# Substitutions in a minibinder against a HicA family toxin

The target was a type II toxin-antitoxin system HicA family toxin from Gammaproteobacteria.

Target sequence: MSKQFSQFSYPLIKRVLVEKLGFKMVEVPGSHYVFTHQDSNTLFPLPILPHQKNIALMNYRTIYNILDKRGIISKNAFQALLTEELKTILTKR

Starting binder sequence: SPREQAVRDFVLFAEGLVRFVRQQEREHGPEVGRYVGRLAARDIADAADTLRDLLAELDREARAA

The two are predicted to dock like this:
């Protein structure tokens, strides 16, 4: 049951990809957001879902595997970046 | 089940990229569509590898329980 979802929300993933890792976001209306990274030729689709929902474990694993494989950021560094960004958001009371 | 959800998430991933490629072709022409299609194919293949590894992990956990 708990293995179906990661600990990271869609808004957090979006913020890190766009603001920290240089991705651009394109909408496929009514379907997905697609995150593009021109320098690495990388595409990540995420379905349009409610803001509070955590990203599915499958999507998270796919994203961090591809980011690592393409040399954008290592798996451990990506997870650390997400954790630090989450702390920053939560400490802004 | 976690297995069924992982497969559904992969299908949604692939569908999102296919729709994106069609949108790019519509908006920017067939040359851009073919280029983005090649990028999408690589990302889908990587997602399939991730799915295989995740399904194997889930199977091991189910056997251990």
């Amino acid at each position: 049951m708990s293995k179906q979802f990661s600990q990271f929300s869609y808004p957090l993933i979006k913020r890190v990809l766009v603001e920290k890792l240089g991705f651009k976001m394109v909408e496929v209306p009514g379907s997905h957001y697609v995150f593009t990274h021109q320098d690495s030729n990388t595409l990540f689709p995420l379905p349009i879902l409610p803001h509070q929902k955590n990203i599915a474990l499958m999507n998270y694993r796919t994203i961090y595997n591809i980011l690592d494989k393409r040399g954008i950021i290592s798996k451990n560094a990506f997870q650390a970046l997400l954790t630090e960004e989450l702390k920053t958001i939560l400490t802004k009371r | 089940s976690p297995r069924e959800q992982a497969v559904r998430d992969f299908v949604l991933f692939a569908e999102g990229l296919v729709r994106f490629v069609r949108q790019q072709e519509r908006e920017h022409g067939p040359e851009v569509g073919r280029y983005v299609g090649r990028l999408a194919a690589r990302d889908i293949a990587d997602a399939a590898d991730t799915l295989r590894d995740l399904l194997a992990e889930l199977d091991r956990e189910a056997r251990a329980a």

All structures and effects on binding described here were predicted computationally, and none was measured in the laboratory.

## Leu54→Phe

Leu54→Phe, in helix 2 of the binder, left predicted binding essentially unchanged from the template (the best design so far, here the starting sequence). Leucine had rested against target Met58, and the larger ring also reached Leu57 and Arg61. However, binder Asp9 shifted from target Met58 to Asn59, while binder Phe10 and Gln5 lost their packing against target Met58 and Gln4, respectively. The gains and losses may have offset each other, and leucine was kept.

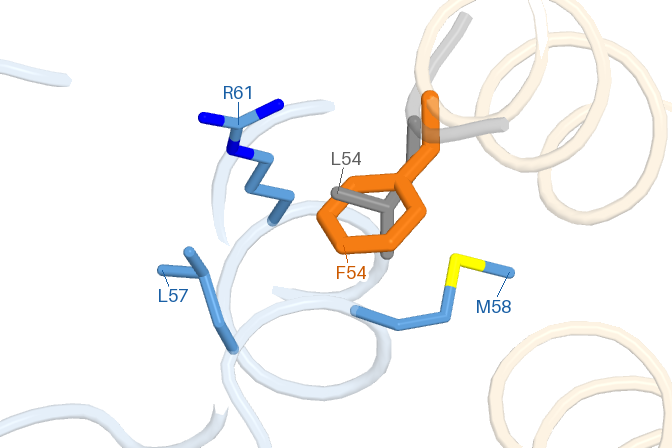
Leu54→Phe, with the old side chain in gray, the new one in orange and target Leu57, Met58 and Arg61 in blue. The close-ups each come from a single predicted structure, whose polar contacts are dashed; only those that persist from model to model count as bonds in the text.

## Gly16→Thr

In helix 1, Gly16→Thr was expected neither to help nor to hurt. Threonine packed against target His32 and Pro45, which glycine had only grazed. Binder Leu12 also met target His32, binder Leu17 reached target Val34, and binder Arg19 hydrogen-bonded to the backbone of target Pro29. The broader interface brought no evident advantage, so the template stood.

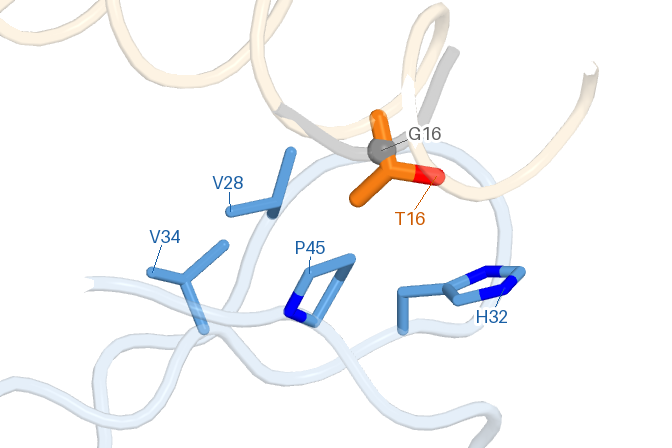
Gly16→Thr beside target Val28, His32, Val34 and Pro45.

## Leu17→Ile

Predicted binding was about the same for the helix 1 mutant Leu17→Ile. Leucine had lain against Leu43 and Pro45 on a target strand, whereas isoleucine, which branches closer to the backbone, retained only Pro45. This loss appeared tolerable, but the substitution was not adopted.

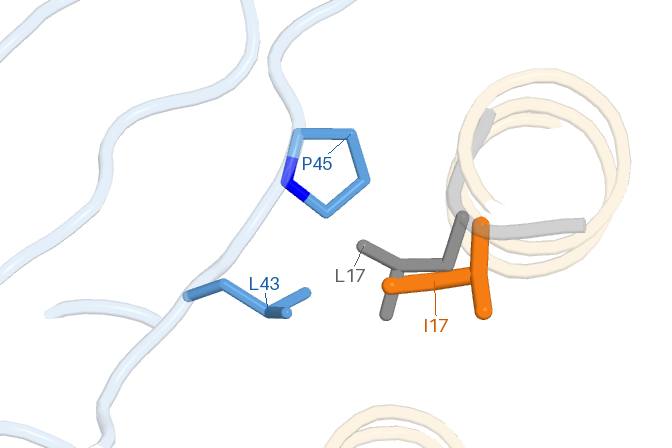
Leu17→Ile with target Leu43 and Pro45.

## Glu61→Arg

The charge reversal Glu61→Arg, near the end of helix 2, had no appreciable effect on predicted binding. Glutamate had made only marginal contact with target Lys3, and the new arginine lay close to the like charge of target Arg61. Any repulsion may have been softened by solvent and side-chain flexibility. The template kept glutamate.

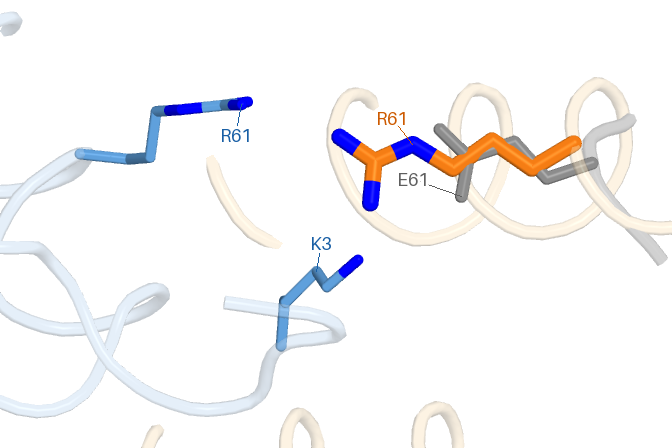
Binder Glu61→Arg with target Lys3 and Arg61.

## Tyr35→Phe

Tyr35→Phe, in helix 2, was predicted to stabilize the complex, and this mutant became the template. Removing the hydroxyl eliminated a hydrogen bond to target Asn41, leaving the ring in only glancing contact with it. Farther along the helix, binder Leu54 gained packing against target Leu57. The hydrogen bond may not have repaid the cost of stripping water from the hydroxyl, although the contacts alone did not establish the cause.

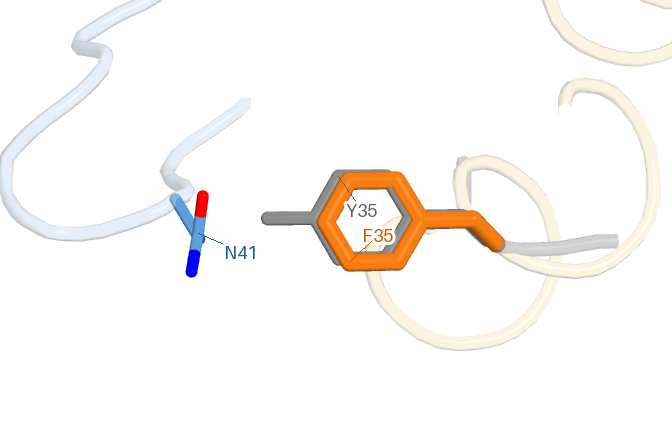
Tyr35→Phe next to target Asn41.

## Phe35→Ser

At the same position, Phe35→Ser reduced predicted binding. Serine had no persistent contact with the target, and binder Leu54 lost its packing against target Leu57. Since phenylalanine had itself only brushed target Asn41, the effect was plausibly indirect: a small residue with low helix propensity may have supported helix 2 less well. Phe35 was retained.

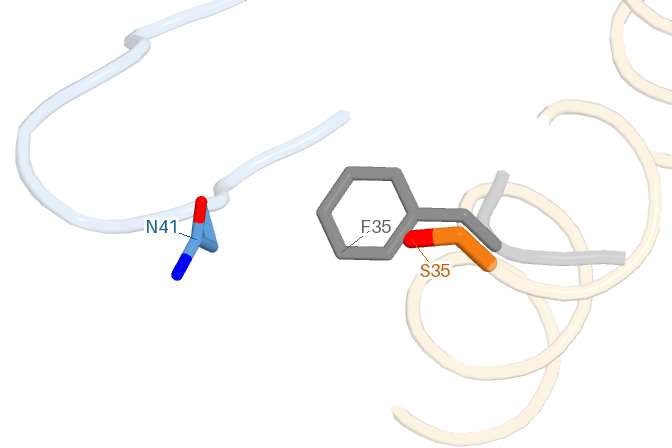
Phe35→Ser with target Asn41.

## Leu17→Ile

Made in the template carrying Phe35, Leu17→Ile was expected to hurt binding and was discarded. Isoleucine preserved the packing against target Leu43 and Pro45. Elsewhere, binder Gln23 lost its hydrogen bond to the backbone of target Glu27 and its contact with target Val28, and binder Asp46 no longer packed against target Lys69. Because the same substitution had been neutral earlier, its cost seemed to depend on the surrounding sequence, perhaps through small shifts in how the helices sat.

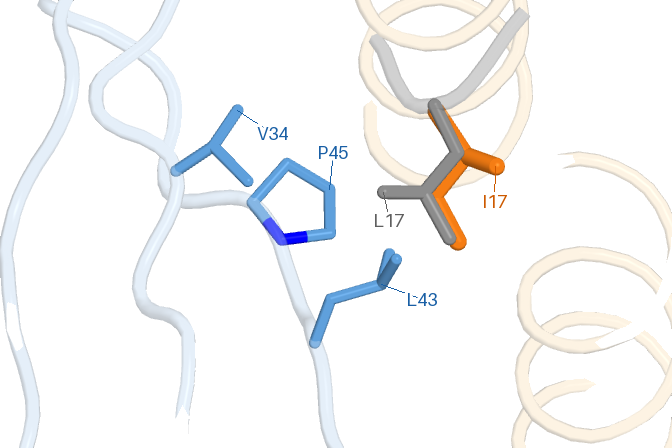
Leu17→Ile beside target Val34, Leu43 and Pro45.

## Ala47→Arg

Ala47→Arg, in helix 2, was predicted to destabilize the complex severely. Alanine had lightly touched target Met58 and Thr62, while arginine pressed against Pro45, Thr62 and Ile66. Binder Phe13 moved off target Thr62 toward Pro47 and Asn59, binder Ala6 replaced Phe10 against target Met58, and binder Asp43 lost its hydrogen bond to the backbone of target Leu43. These rearrangements suggested that a long, charged side chain had been forced into a tight, largely nonpolar space. Alanine stayed.

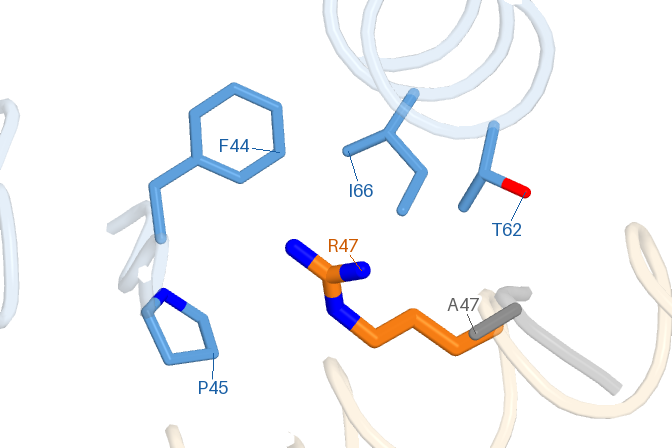
Ala47→Arg among target Phe44, Pro45, Thr62 and Ile66.

## Asp46→Tyr

Predicted binding was reduced by Asp46→Tyr in helix 2. Tyrosine packed against target Ile66 and Lys69 as aspartate had, but could not reproduce its salt bridges to Lys69 and Arg70. This basic stretch of target helix apparently favored a carboxylate over a neutral ring, and Asp46 was kept.

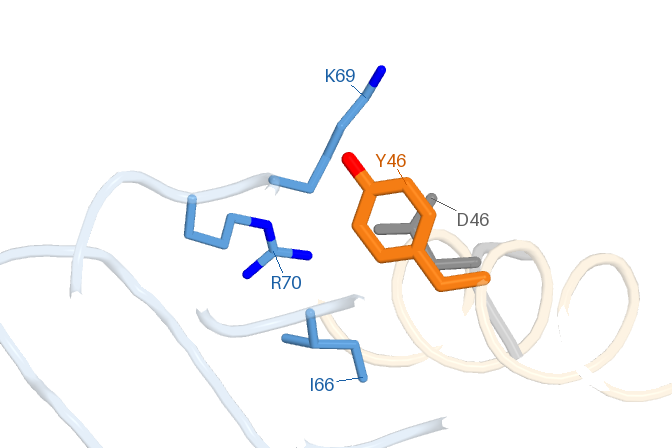
Asp46→Tyr with target Ile66, Lys69 and Arg70.

## Gly16→Ala

The Gly16→Ala mutant roughly matched the template in predicted binding and was not carried forward. Where glycine had skimmed target His32, Val34 and Pro45, alanine packed against His32 and Pro45 and hydrogen-bonded to His32 through its backbone. Binder Gln23 meanwhile lost its hydrogen bond to the backbone of target Glu27. As with threonine, there seemed to be room for a small side chain but little reward for it.

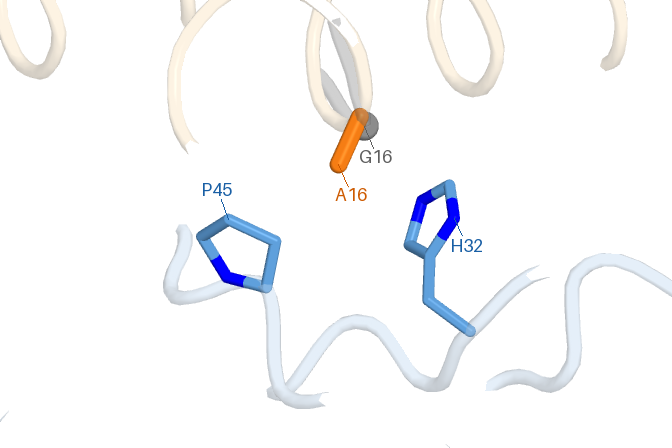
Gly16→Ala beside target His32 and Pro45.

## Leu17→Phe

Leu17→Phe was predicted to destabilize the complex, so leucine remained. The ring lay against target Leu43 and Pro45, just as leucine had, and the contacts therefore did not explain the decline. Together with the isoleucine mutants, the result suggested that shape mattered here as well as hydrophobicity.

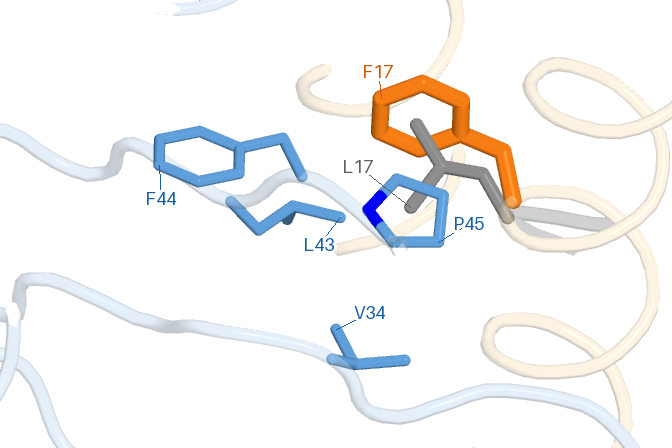
Leu17→Phe with target Val34, Leu43, Phe44 and Pro45.

## Phe13→His

With Phe13→His in helix 1, predicted binding was effectively unchanged. Phenylalanine had spanned target Pro45 and Thr62, while the smaller, more polar histidine kept only Pro45. A flat ring against the proline may have been sufficient. The template retained Phe13.

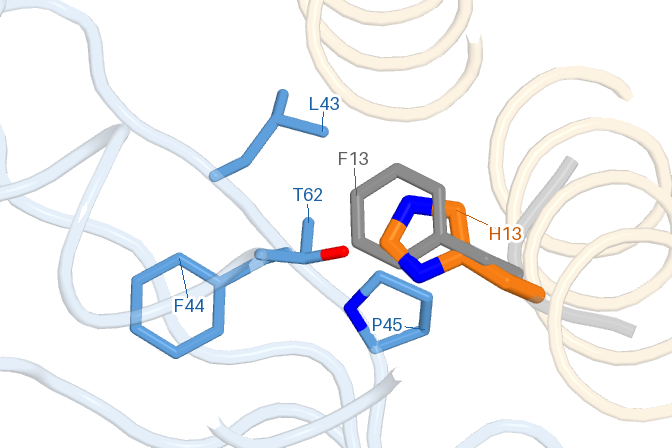
Phe13→His with target Leu43, Phe44, Pro45 and Thr62.

## Ala47→Phe

Ala47→Phe was expected to hurt binding greatly and was rejected. Like arginine, the ring packed against target Pro45, Thr62 and Ile66. Binder Phe13, Gly16 and Leu17 gained contacts with target Asn59, His32 and Val34, respectively, while binder Leu54 left target Leu57. Since a charged and a nonpolar replacement both fared so poorly, bulk was the likely shared problem.

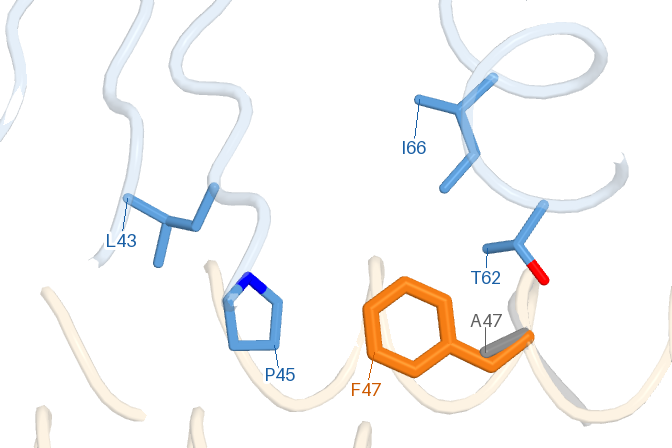
Ala47→Phe among target Leu43, Pro45, Thr62 and Ile66.

## Glu57→Lys

Reversing a helix 2 charge with Glu57→Lys made little difference to predicted binding. The salt bridge to target Arg61 gave way to a faint contact, while binder Leu54 gained packing against that arginine and binder Asp9 against target Ala56. Either the bridge contributed little or the new packing compensated for it. Glu57 was kept.

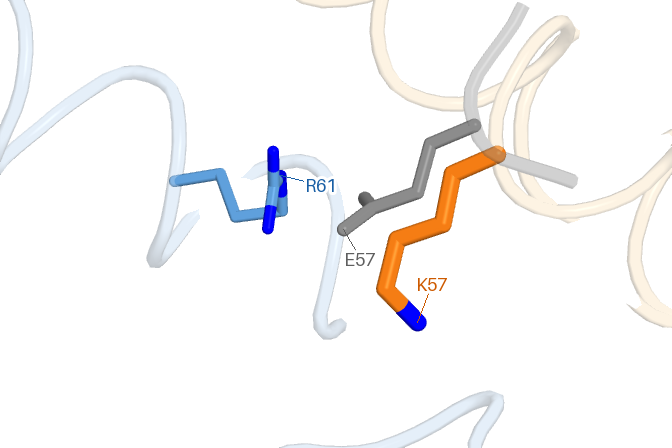
Glu57→Lys next to target Arg61.

## Asp43→Ser

Predicted binding was improved by Asp43→Ser in helix 2, and the mutant, which also carried Phe35, became the template. Serine preserved the hydrogen bond to the backbone of target Leu43 but gave up the salt bridge to target Arg70. Binder Leu17 gained packing against target Phe44, and binder Asp49 formed a salt bridge with target Lys69. Binder Phe20, Asp46 and Leu54 lost packing against target Leu43, Lys69 and Leu57, respectively. A small, neutral hydroxyl may have satisfied the strand backbone without the cost of partly burying a charge.

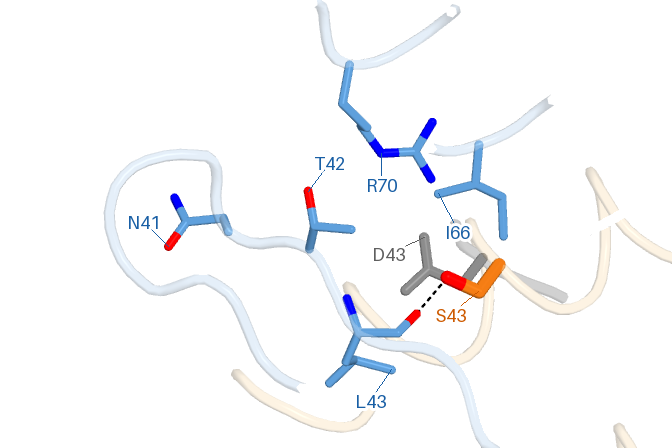
Binder Asp43→Ser with target Asn41, Thr42, Leu43, Ile66 and Arg70.

## Phe35→Arg

Phe35→Arg was expected to leave binding much as it was. Arginine made no lasting target contact, whereas phenylalanine had grazed target Asn41. An aromatic ring thus seemed dispensable in this template, and the long, helix-favoring arginine may have supplied support that serine had lacked earlier. Phe35 remained.

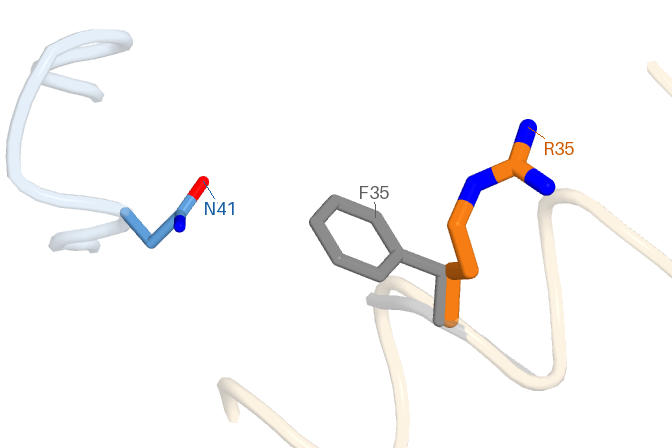
Phe35→Arg with target Asn41.

## Glu61→Met

Glu61→Met was predicted neither to stabilize nor to destabilize the complex. Glutamate had no consistent target contact in this template, and methionine reached target Lys3. As with the arginine mutant, the result suggested that this end of helix 2 mattered little, and the substitution was set aside.

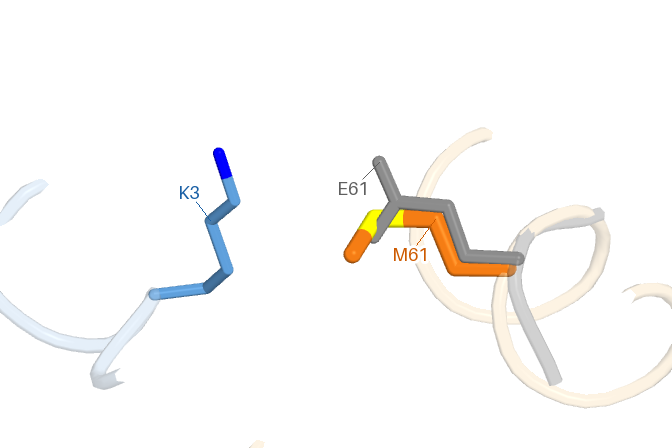
Glu61→Met near target Lys3.

## Ala6→Glu

Early in helix 1, Ala6→Glu left predicted binding about level. Alanine had scarcely touched target Met58, and glutamate only brushed Gln4 and Met58. Binder Phe13 gained packing against target Met58 as binder Phe10 and Leu51 lost theirs. Binder Thr50 also hydrogen-bonded to target Thr62, and binder Leu54 regained target Leu57. These exchanges apparently balanced, and alanine was kept.

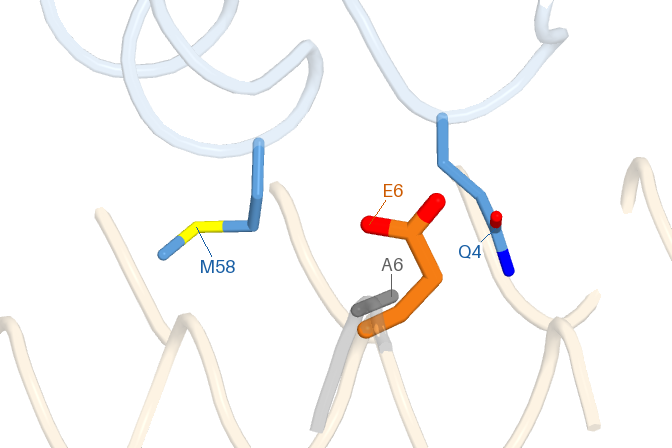
Ala6→Glu with target Gln4 and Met58.

## Resulting design and target preferences

The best design was Tyr35→Phe + Asp43→Ser, with predicted binding greatly improved over the start and a confidently modelled interface.

Final binder sequence: SPREQAVRDFVLFAEGLVRFVRQQEREHGPEVGRFVGRLAARSIADAADTLRDLLAELDREARAA

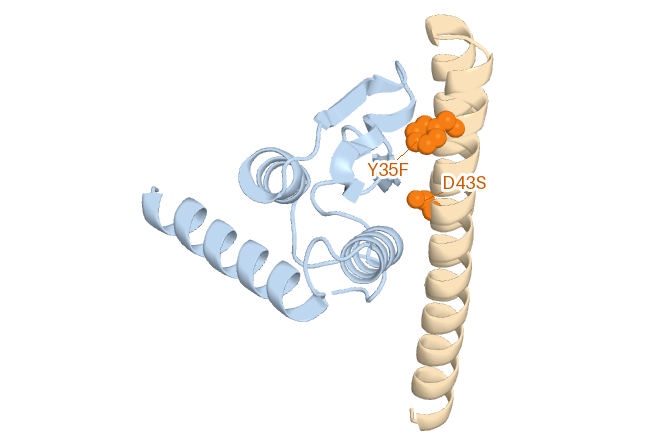
The final complex, with the target in pale blue, the binder in pale orange and the side chains from Tyr35→Phe + Asp43→Ser as orange spheres.

On binder helix 1, the predictions favored a largely nonpolar face against the target's strands: a ring at position 13 over target Pro45, and leucine at 17 against target Leu43, Phe44 and Pro45. Binder Phe20 covered target Val26, Val28 and Val34, and binder Phe10, Thr50 and Leu51 surrounded target Met58, though none of these binder positions was varied.

On helix 2, the predictions favored a small, neutral hydrogen-bonding residue at 43 for the backbone of target Leu43, a carboxylate at 46 facing target Lys69 and Arg70, and a residue as small as alanine at 47. Position 54 accepted leucine or phenylalanine against target Met58. At 35, phenylalanine was preferred to tyrosine or serine, with arginine comparable. The substitutions tried at 6, 16, 57 and 61 offered no predicted advantage, even when they added contacts. The predictions argued most strongly against bulk at 47, and also against trading the charge at 46 for a ring or reshaping the leucine at 17.